# A nanobody against an archaeal HK97 gp10 family protein

The target was an HK97 gp10 family phage protein from Archaea, possibly a single domain of it. Its site combined two loop regions with a helical face bearing charged, polar and hydrophobic side chains.

Target sequence: MYNWEDRVFRYGRGKIMISAETFRDAYRIIKESARNGNYIYYSEVMDKLKRLGHRKINRGTIGGIVGEVSIMVANSTNPSVYPSAIVVKKNSIEPGKGFWGLDRGTNPPSMVPPDKRREALSEYQETVFSRVDEW

Starting nanobody: QVQLAESGGGLVQPGGSLRLSCSASGGYFGIYSMGWYRQAPGKQRELVASISQTPDGKTNYADSVKGRFTISRDNVEKRVYLEMNNLKPEDTAVYYCNAEKLGVNYWGQGTQVTVSS

Modelled complex:
Amino acid sequence: MYNWEDRVFRYGRGKIMISAETFRDAYRIIKESARNGNYIYYSEVMDKLKRLGHRKINRGTIGGIVGEVSIMVANSTNPSVYPSAIVVKKNSIEPGKGFWGLDRGTNPPSMVPPDKRREALSEYQETVFSRVDEW
Amino acid sequence: QVQLAESGGGLVQPGGSLRLSCSASGGYFGIYSMGWYRQAPGKQRELVASISQTPDGKTNYADSVKGRFTISRDNVEKRVYLEMNNLKPEDTAVYYCNAEKLGVNYWGQGTQVTVSS
Repeated sequence: MYNWEDRVFRYGRGKIMISAETFRDAYRIIKESARNGNYIYYSEVMDKLKRLGHRKINRGTIGGIVGEVSIMVANSTNPSVYPSAIVVKKNSIEPGKGFWGLDRGTNPPSMVPPDKRREALSEYQETVFSRVDEW
Repeated sequence: QVQLAESGGGLVQPGGSLRLSCSASGGYFGIYSMGWYRQAPGKQRELVASISQTPDGKTNYADSVKGRFTISRDNVEKRVYLEMNNLKPEDTAVYYCNAEKLGVNYWGQGTQVTVSS
């Protein structure tokens, strides 16, 4: 069980507050996808969050929302698991560039050199699936 | 490492149908692009159909099988299928299940399909 908290994100020149419940539900959506062995698109996470009544869900906020799920899980797992690794861009198995800015946990994506990212991504994704019962 | 096993091959008359199945064990099935390849005697192995690991499960087919063959996958049961309809003698080959990630390919042992009048 994770203690989700409200978070304020900078968005251009403004600030957007995203509720703890939004992060909890994003976590549950990503977890269910992982249990089924499936990648999930950012658009599908957004659609599911909107159907649950969450506000401020859009292309500008979704990266931060799924990134917060990874930060929480990575801080609570050893070696760290980064669930947002399986949230992918349309027609791809790659996460958005924000994934490589994650700097928490035991093996943070931010420490991976650009020329090693393809292989490292495969390993991050594999741990999301293989360790789904641990996070 | 993923391990693949094909089944469902056999002898069938032209115009007939077969369903190939491929079971996967080991590894995490959903992370692979899956496919069926075939190899007739004296020829190179060729792609028949593929299905992506992306959430859409996009498919591709060789022109020679479009409209007759259908690939599908079941990530929960860790299986991939090839439904083959309106079979022709030129479909005769050993059919191989394939899993691919980052340019690394894994193959099953193959199953023989023979289409003979």

Nothing was measured experimentally: all structures and binding effects are computational predictions. Residues are numbered sequentially along each chain, without an antibody numbering scheme.

Initially, the nanobody's CDR1 lay against the target's Glu126 and Phe129, CDR2 against the loops carrying Tyr39, Tyr41 and Ser92, and CDR3 against Arg118 and Ser122. Each variant was built on and compared with the incumbent, the best design so far.

## CDR2 and the Ser92 loop

T54Y, in CDR2, reduced predicted binding. Thr54 had packed against the target's Ser92, whereas tyrosine only grazed Asn38 and Tyr39. CDR3 gained contacts, but the binder's Asp56 lost its hydrogen bond and packing with the target's Tyr41, suggesting that the bulky ring displaced CDR2.

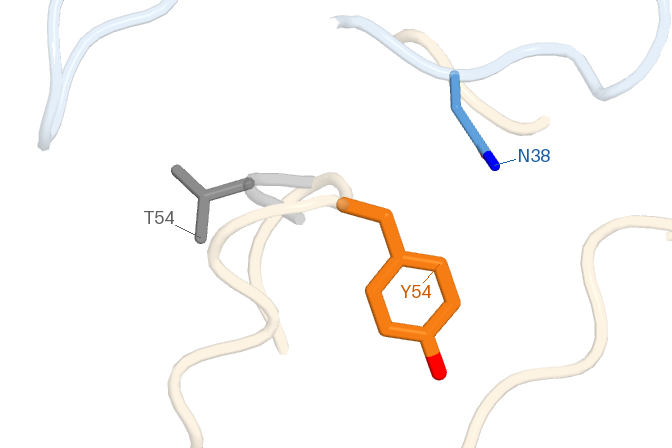
T54Y near the target's Asn38, with the old binder laid onto the new pose (old side chain gray, new orange, target residues blue). In every panel, a dashed line is a polar contact in that particular model; the description keeps to bonds found in a majority of the models.

With T54G, the nanobody was far less likely to bind, by the model, and no reliable pose emerged. Glycine removed the side chain that had met Ser92 and may have made the loop too flexible.

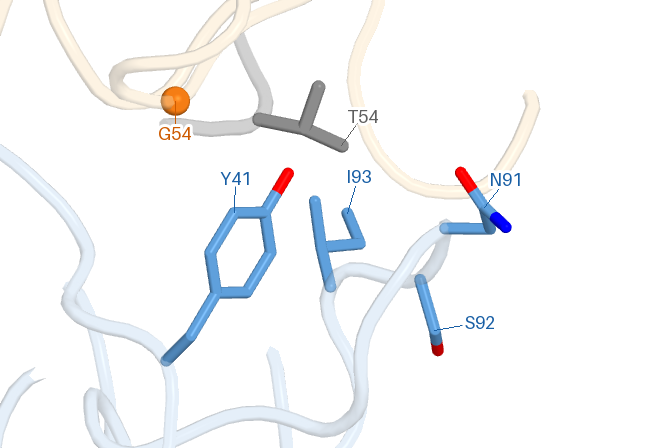
T54G with the target's Tyr41, Asn91, Ser92 and Ile93.

G30S + T54W was predicted to be severely damaging. The binder's Gly30, in CDR1, had only brushed the target's Gly37 and Tyr39. Tryptophan may have crowded CDR2, but without a credible complex, neither substitution could be blamed individually.

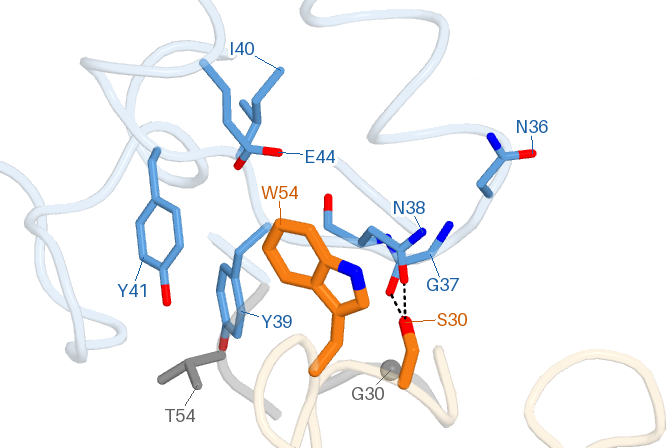
G30S + T54W beside the target's Gly37, Asn38, Tyr39 and Tyr41.

## CDR3 and the helical face

K101N, in CDR3, sharply reduced predicted binding. Lys101 had packed against and hydrogen-bonded to the target's Ser122; with asparagine, the model could not place the binder reliably. Asparagine can form hydrogen bonds too, so lysine's reach or charge probably mattered.

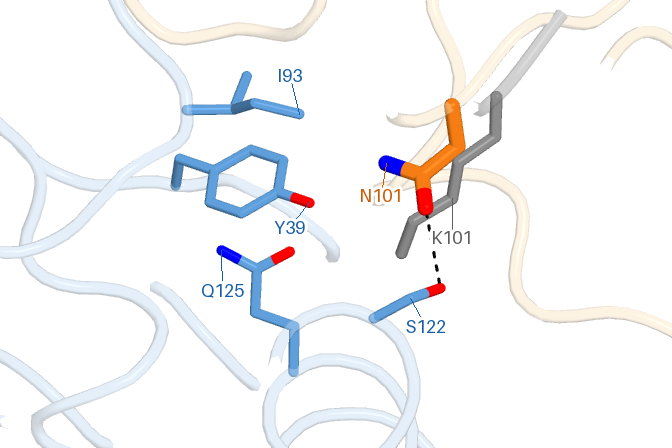
K101N with the target's Tyr39, Ile93, Ser122 and Gln125.

Next door, L102F improved predicted binding and became the incumbent. Leucine had packed only against the target's Arg118, while phenylalanine also reached Ile93, its broad ring apparently bridging helix and loop. The binder's Lys101 gained packing with Ile93 and hydrogen bonds to Tyr39 and Gln125.

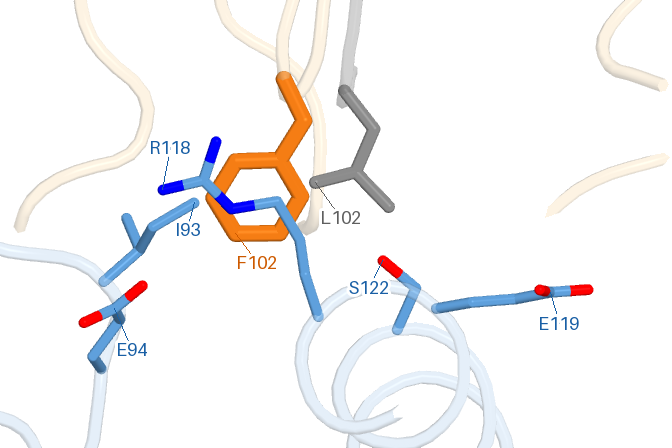
L102F among the target's Ile93, Glu94, Arg118 and Ser122.

Q53K + F102E was predicted to be strongly deleterious and gave no dependable pose. Gln53, in CDR2, had rested against the target's Tyr39 and Ile93, and Phe102 against Ile93 and Arg118. Either new charge might have been poorly accommodated beside hydrophobic Ile93.

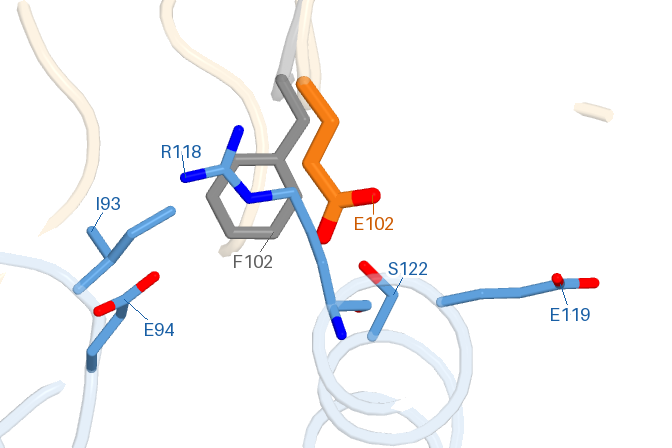
F102E, laid onto the earlier design's pose, near the target's Ile93, Glu94 and Arg118.

## The Tyr41 loop and the Phe129 patch

Predicted binding fell steeply with Q53E + D56Y, leaving the pose uncertain. The pair put a charge where Gln53 had met the target's Tyr39 and Ile93, and replaced the carboxylate that had hydrogen-bonded to Tyr41. Either could have been responsible.

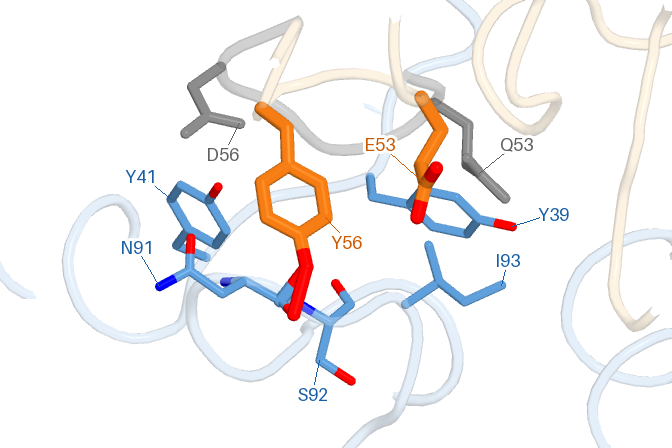
Q53E + D56Y with the target's Tyr39, Tyr41 and Ile93.

Y28L, in CDR1, was predicted to be advantageous and joined Phe102 in the incumbent. Like tyrosine, leucine packed against the target's Glu126, Phe129 and Ser130, so an aromatic ring seemed dispensable. The binder's Ile31 picked up packing with Glu126, but the contacts otherwise did little to explain the gain.

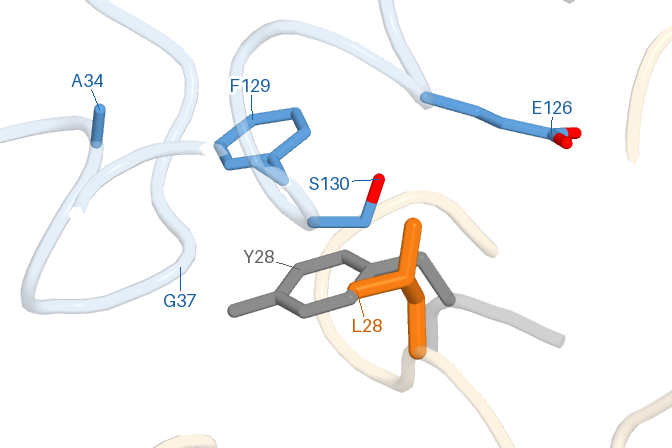
Y28L against the target's Glu126, Phe129 and Ser130.

K101R left predicted binding essentially unchanged, and lysine stayed. Arginine kept the hydrogen bonds to the target's Ser122 and Gln125 and added a salt bridge with Glu126, but lost the Tyr39 hydrogen bond and Ile93 packing. These changes plausibly cancelled out, with either long, positive side chain suiting the position.

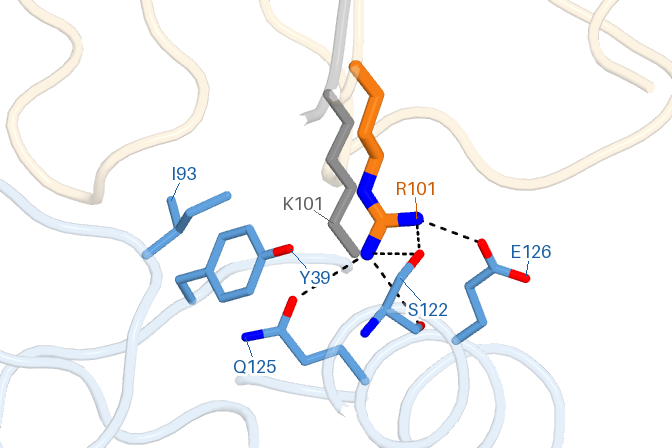
K101R with the target's Tyr39, Ile93, Ser122, Gln125 and Glu126.

The model made L28H + T54V much less likely to bind and found no convincing pose. Histidine brought polarity to the Phe129 patch that leucine had covered, while valine kept Thr54's shape but removed its hydroxyl. Their effects could not be separated.

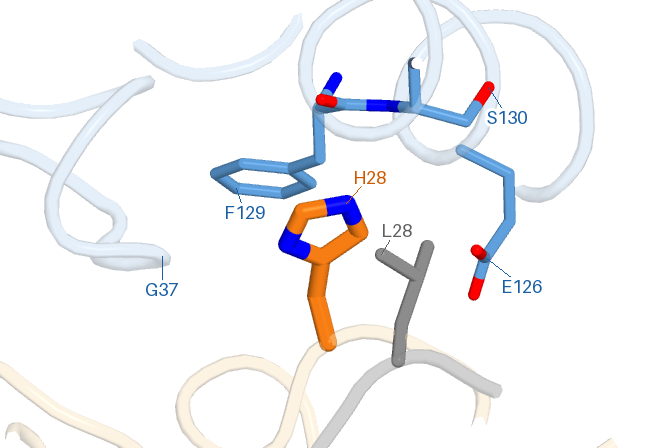
L28H beside the target's Glu126, Phe129 and Ser130.

D56N was predicted to be highly damaging. Asp56 had packed against and hydrogen-bonded to the target's Tyr41, yet the similarly sized asparagine yielded no trustworthy complex. That pointed to a need for negative charge, perhaps because the target's Lys90 lay nearby.

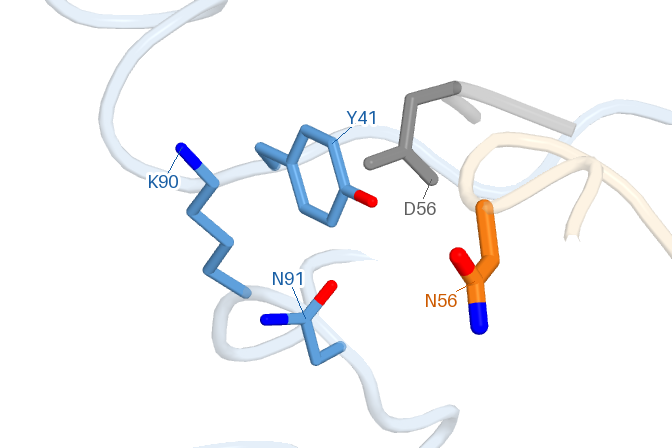
D56N near the target's Tyr41, Lys90 and Asn91.

In CDR1, I31L reduced predicted binding. Isoleucine had touched the target's Tyr39, Glu126 and Phe129; leucine exchanged Tyr39 for Gln125. The binder's framework Asn75 gained a hydrogen bond to the Gly37 backbone, but Phe102 lost a contact with Ser122. Isoleucine's branching may have better spanned loop and helix.

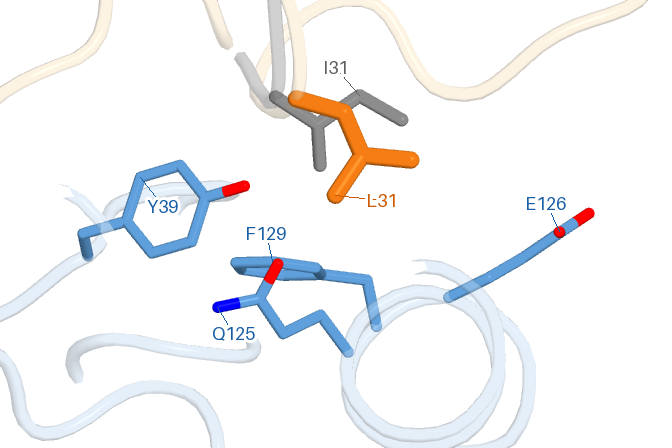
I31L among the target's Tyr39, Gln125, Glu126 and Phe129.

## Across the CDR loops

For Q53Y + F102N, predicted binding was greatly reduced and the pose unresolved. Asparagine removed the ring that had covered the target's Ile93, Arg118 and Ser122, while tyrosine added bulk where Gln53 had met Tyr39 and Ile93. Lost packing, crowding or both could have contributed.

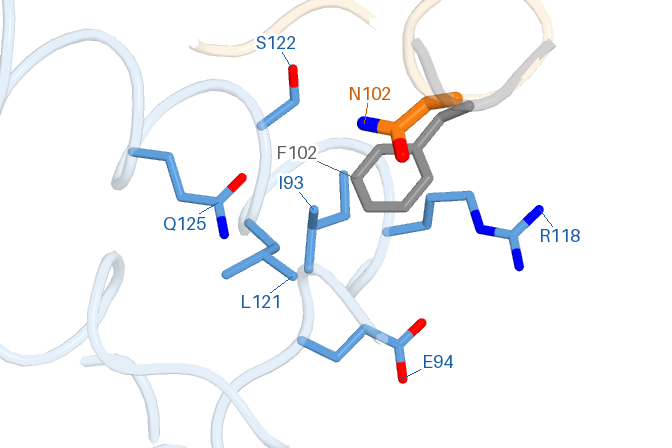
F102N, laid onto the earlier design's pose, with the target's Ile93, Arg118 and Ser122.

D56Q was predicted to be strongly deleterious. Glutamine merely skimmed the target's Tyr41 and Asn91, without aspartate's hydrogen bond. Neither neutral amide had replaced Asp56 successfully, strengthening the case for a carboxylate.

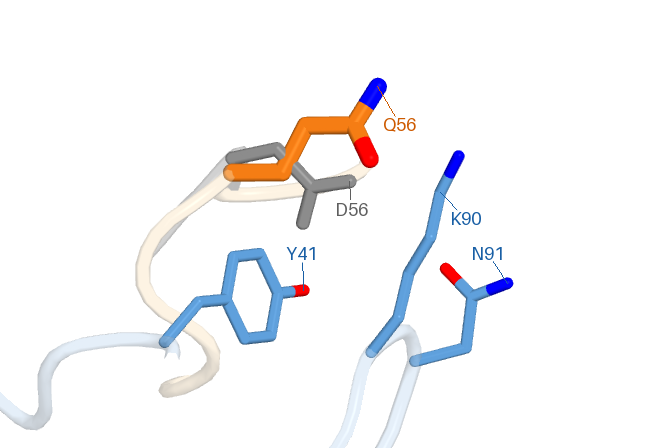
D56Q beside the target's Tyr41, Lys90 and Asn91.

L28I + F102L was less likely to bind, by the model. Ile28 kept leucine's partners, but Leu102 retained only the target's Arg118. The binder's Lys101 lost Tyr39 and Ile93, and Ile31 lost Tyr39, despite gains elsewhere that included a Lys101 salt bridge to Glu126. This largely reversed the contact gains of L102F, although Ile28 may also have mattered.

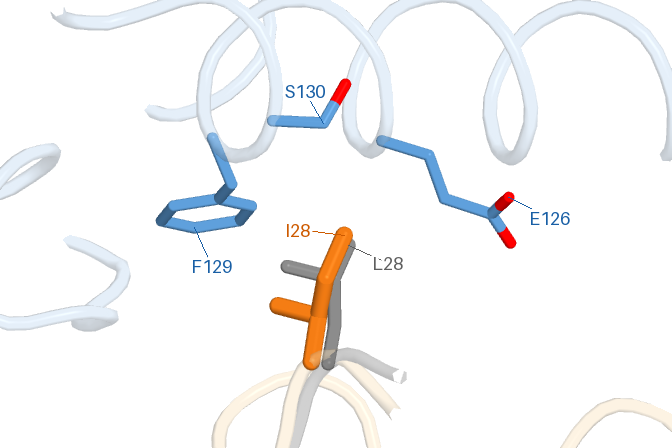
L28I against the target's Glu126, Phe129 and Ser130.

T54G + K101T brought a large reduction in predicted binding, with no well-defined pose. Glycine had already been damaging alone, so the result said little about threonine, though it was probably too short to reproduce Lys101's hydrogen bonds to the target's Tyr39, Ser122 and Gln125.

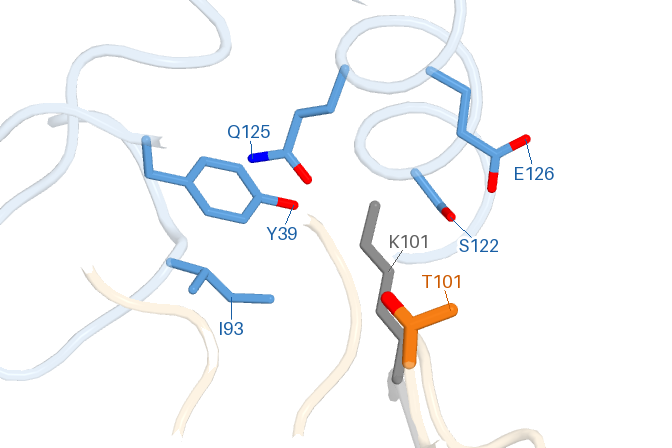
K101T, laid onto the earlier design's pose, with the target's Tyr39, Ser122 and Gln125.

L28Y + G30S was predicted to be beneficial and became the incumbent. Tyr28 kept leucine's partners, while Ser30, unlike glycine, hydrogen-bonded to the target's Gly37 backbone and packed against Gly37 and Phe129. The binder's Asn75 also engaged Gly37, and Asp56 formed a salt bridge with Lys90, though Thr54 lost Ser92 and Phe102 lost Ser122. Only Ser30 distinguished this variant from the earlier L102F incumbent, which supported crediting the serine.

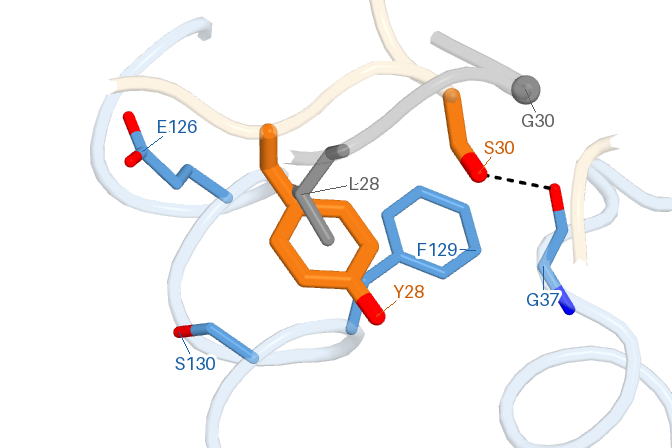
L28Y + G30S with the target's Gly37, Glu126, Phe129 and Ser130.

## What this target wants

The best design overall carried G30S + L102F, with position 28 back to tyrosine. Its predicted binding was greatly improved over the start, and its interface was modelled with confidence.

Final nanobody: QVQLAESGGGLVQPGGSLRLSCSASGGYFSIYSMGWYRQAPGKQRELVASISQTPDGKTNYADSVKGRFTISRDNVEKRVYLEMNNLKPEDTAVYYCNAEKFGVNYWGQGTQVTVSS

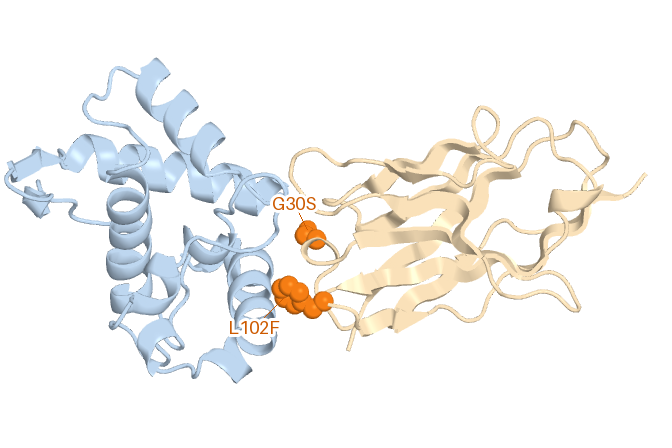
The final complex, with the target pale blue, the binder pale orange and side chains that differ from the start as orange spheres.

In CDR1, the predictions favored leucine or tyrosine at 28 against the target's Phe129, serine at 30 to hydrogen-bond with the Gly37 backbone, and isoleucine at 31 between Tyr39 and Phe129. Leucine at 28 had outperformed tyrosine but was never tried alongside Ser30.

In CDR2, they favored aspartate at 56, facing the target's Tyr41 and Lys90, and threonine at 54, although its final contacts did not explain that preference. The binder's Gln53 and Pro55 packed against Tyr39 and framework Asn75 hydrogen-bonded to the same loop, but none was tested alone.

In CDR3, they favored a long, positive side chain at 101, reaching the target's Ser122 and Gln125, and phenylalanine at 102, spanning Ile93 and Arg118.

The predictions argued against neutral amides at 56, asparagine at 101, glycine or tyrosine at 54, and leucine at 31. Charged or small polar residues at 102 also looked unfavorable, though they appeared only alongside substitutions at 53.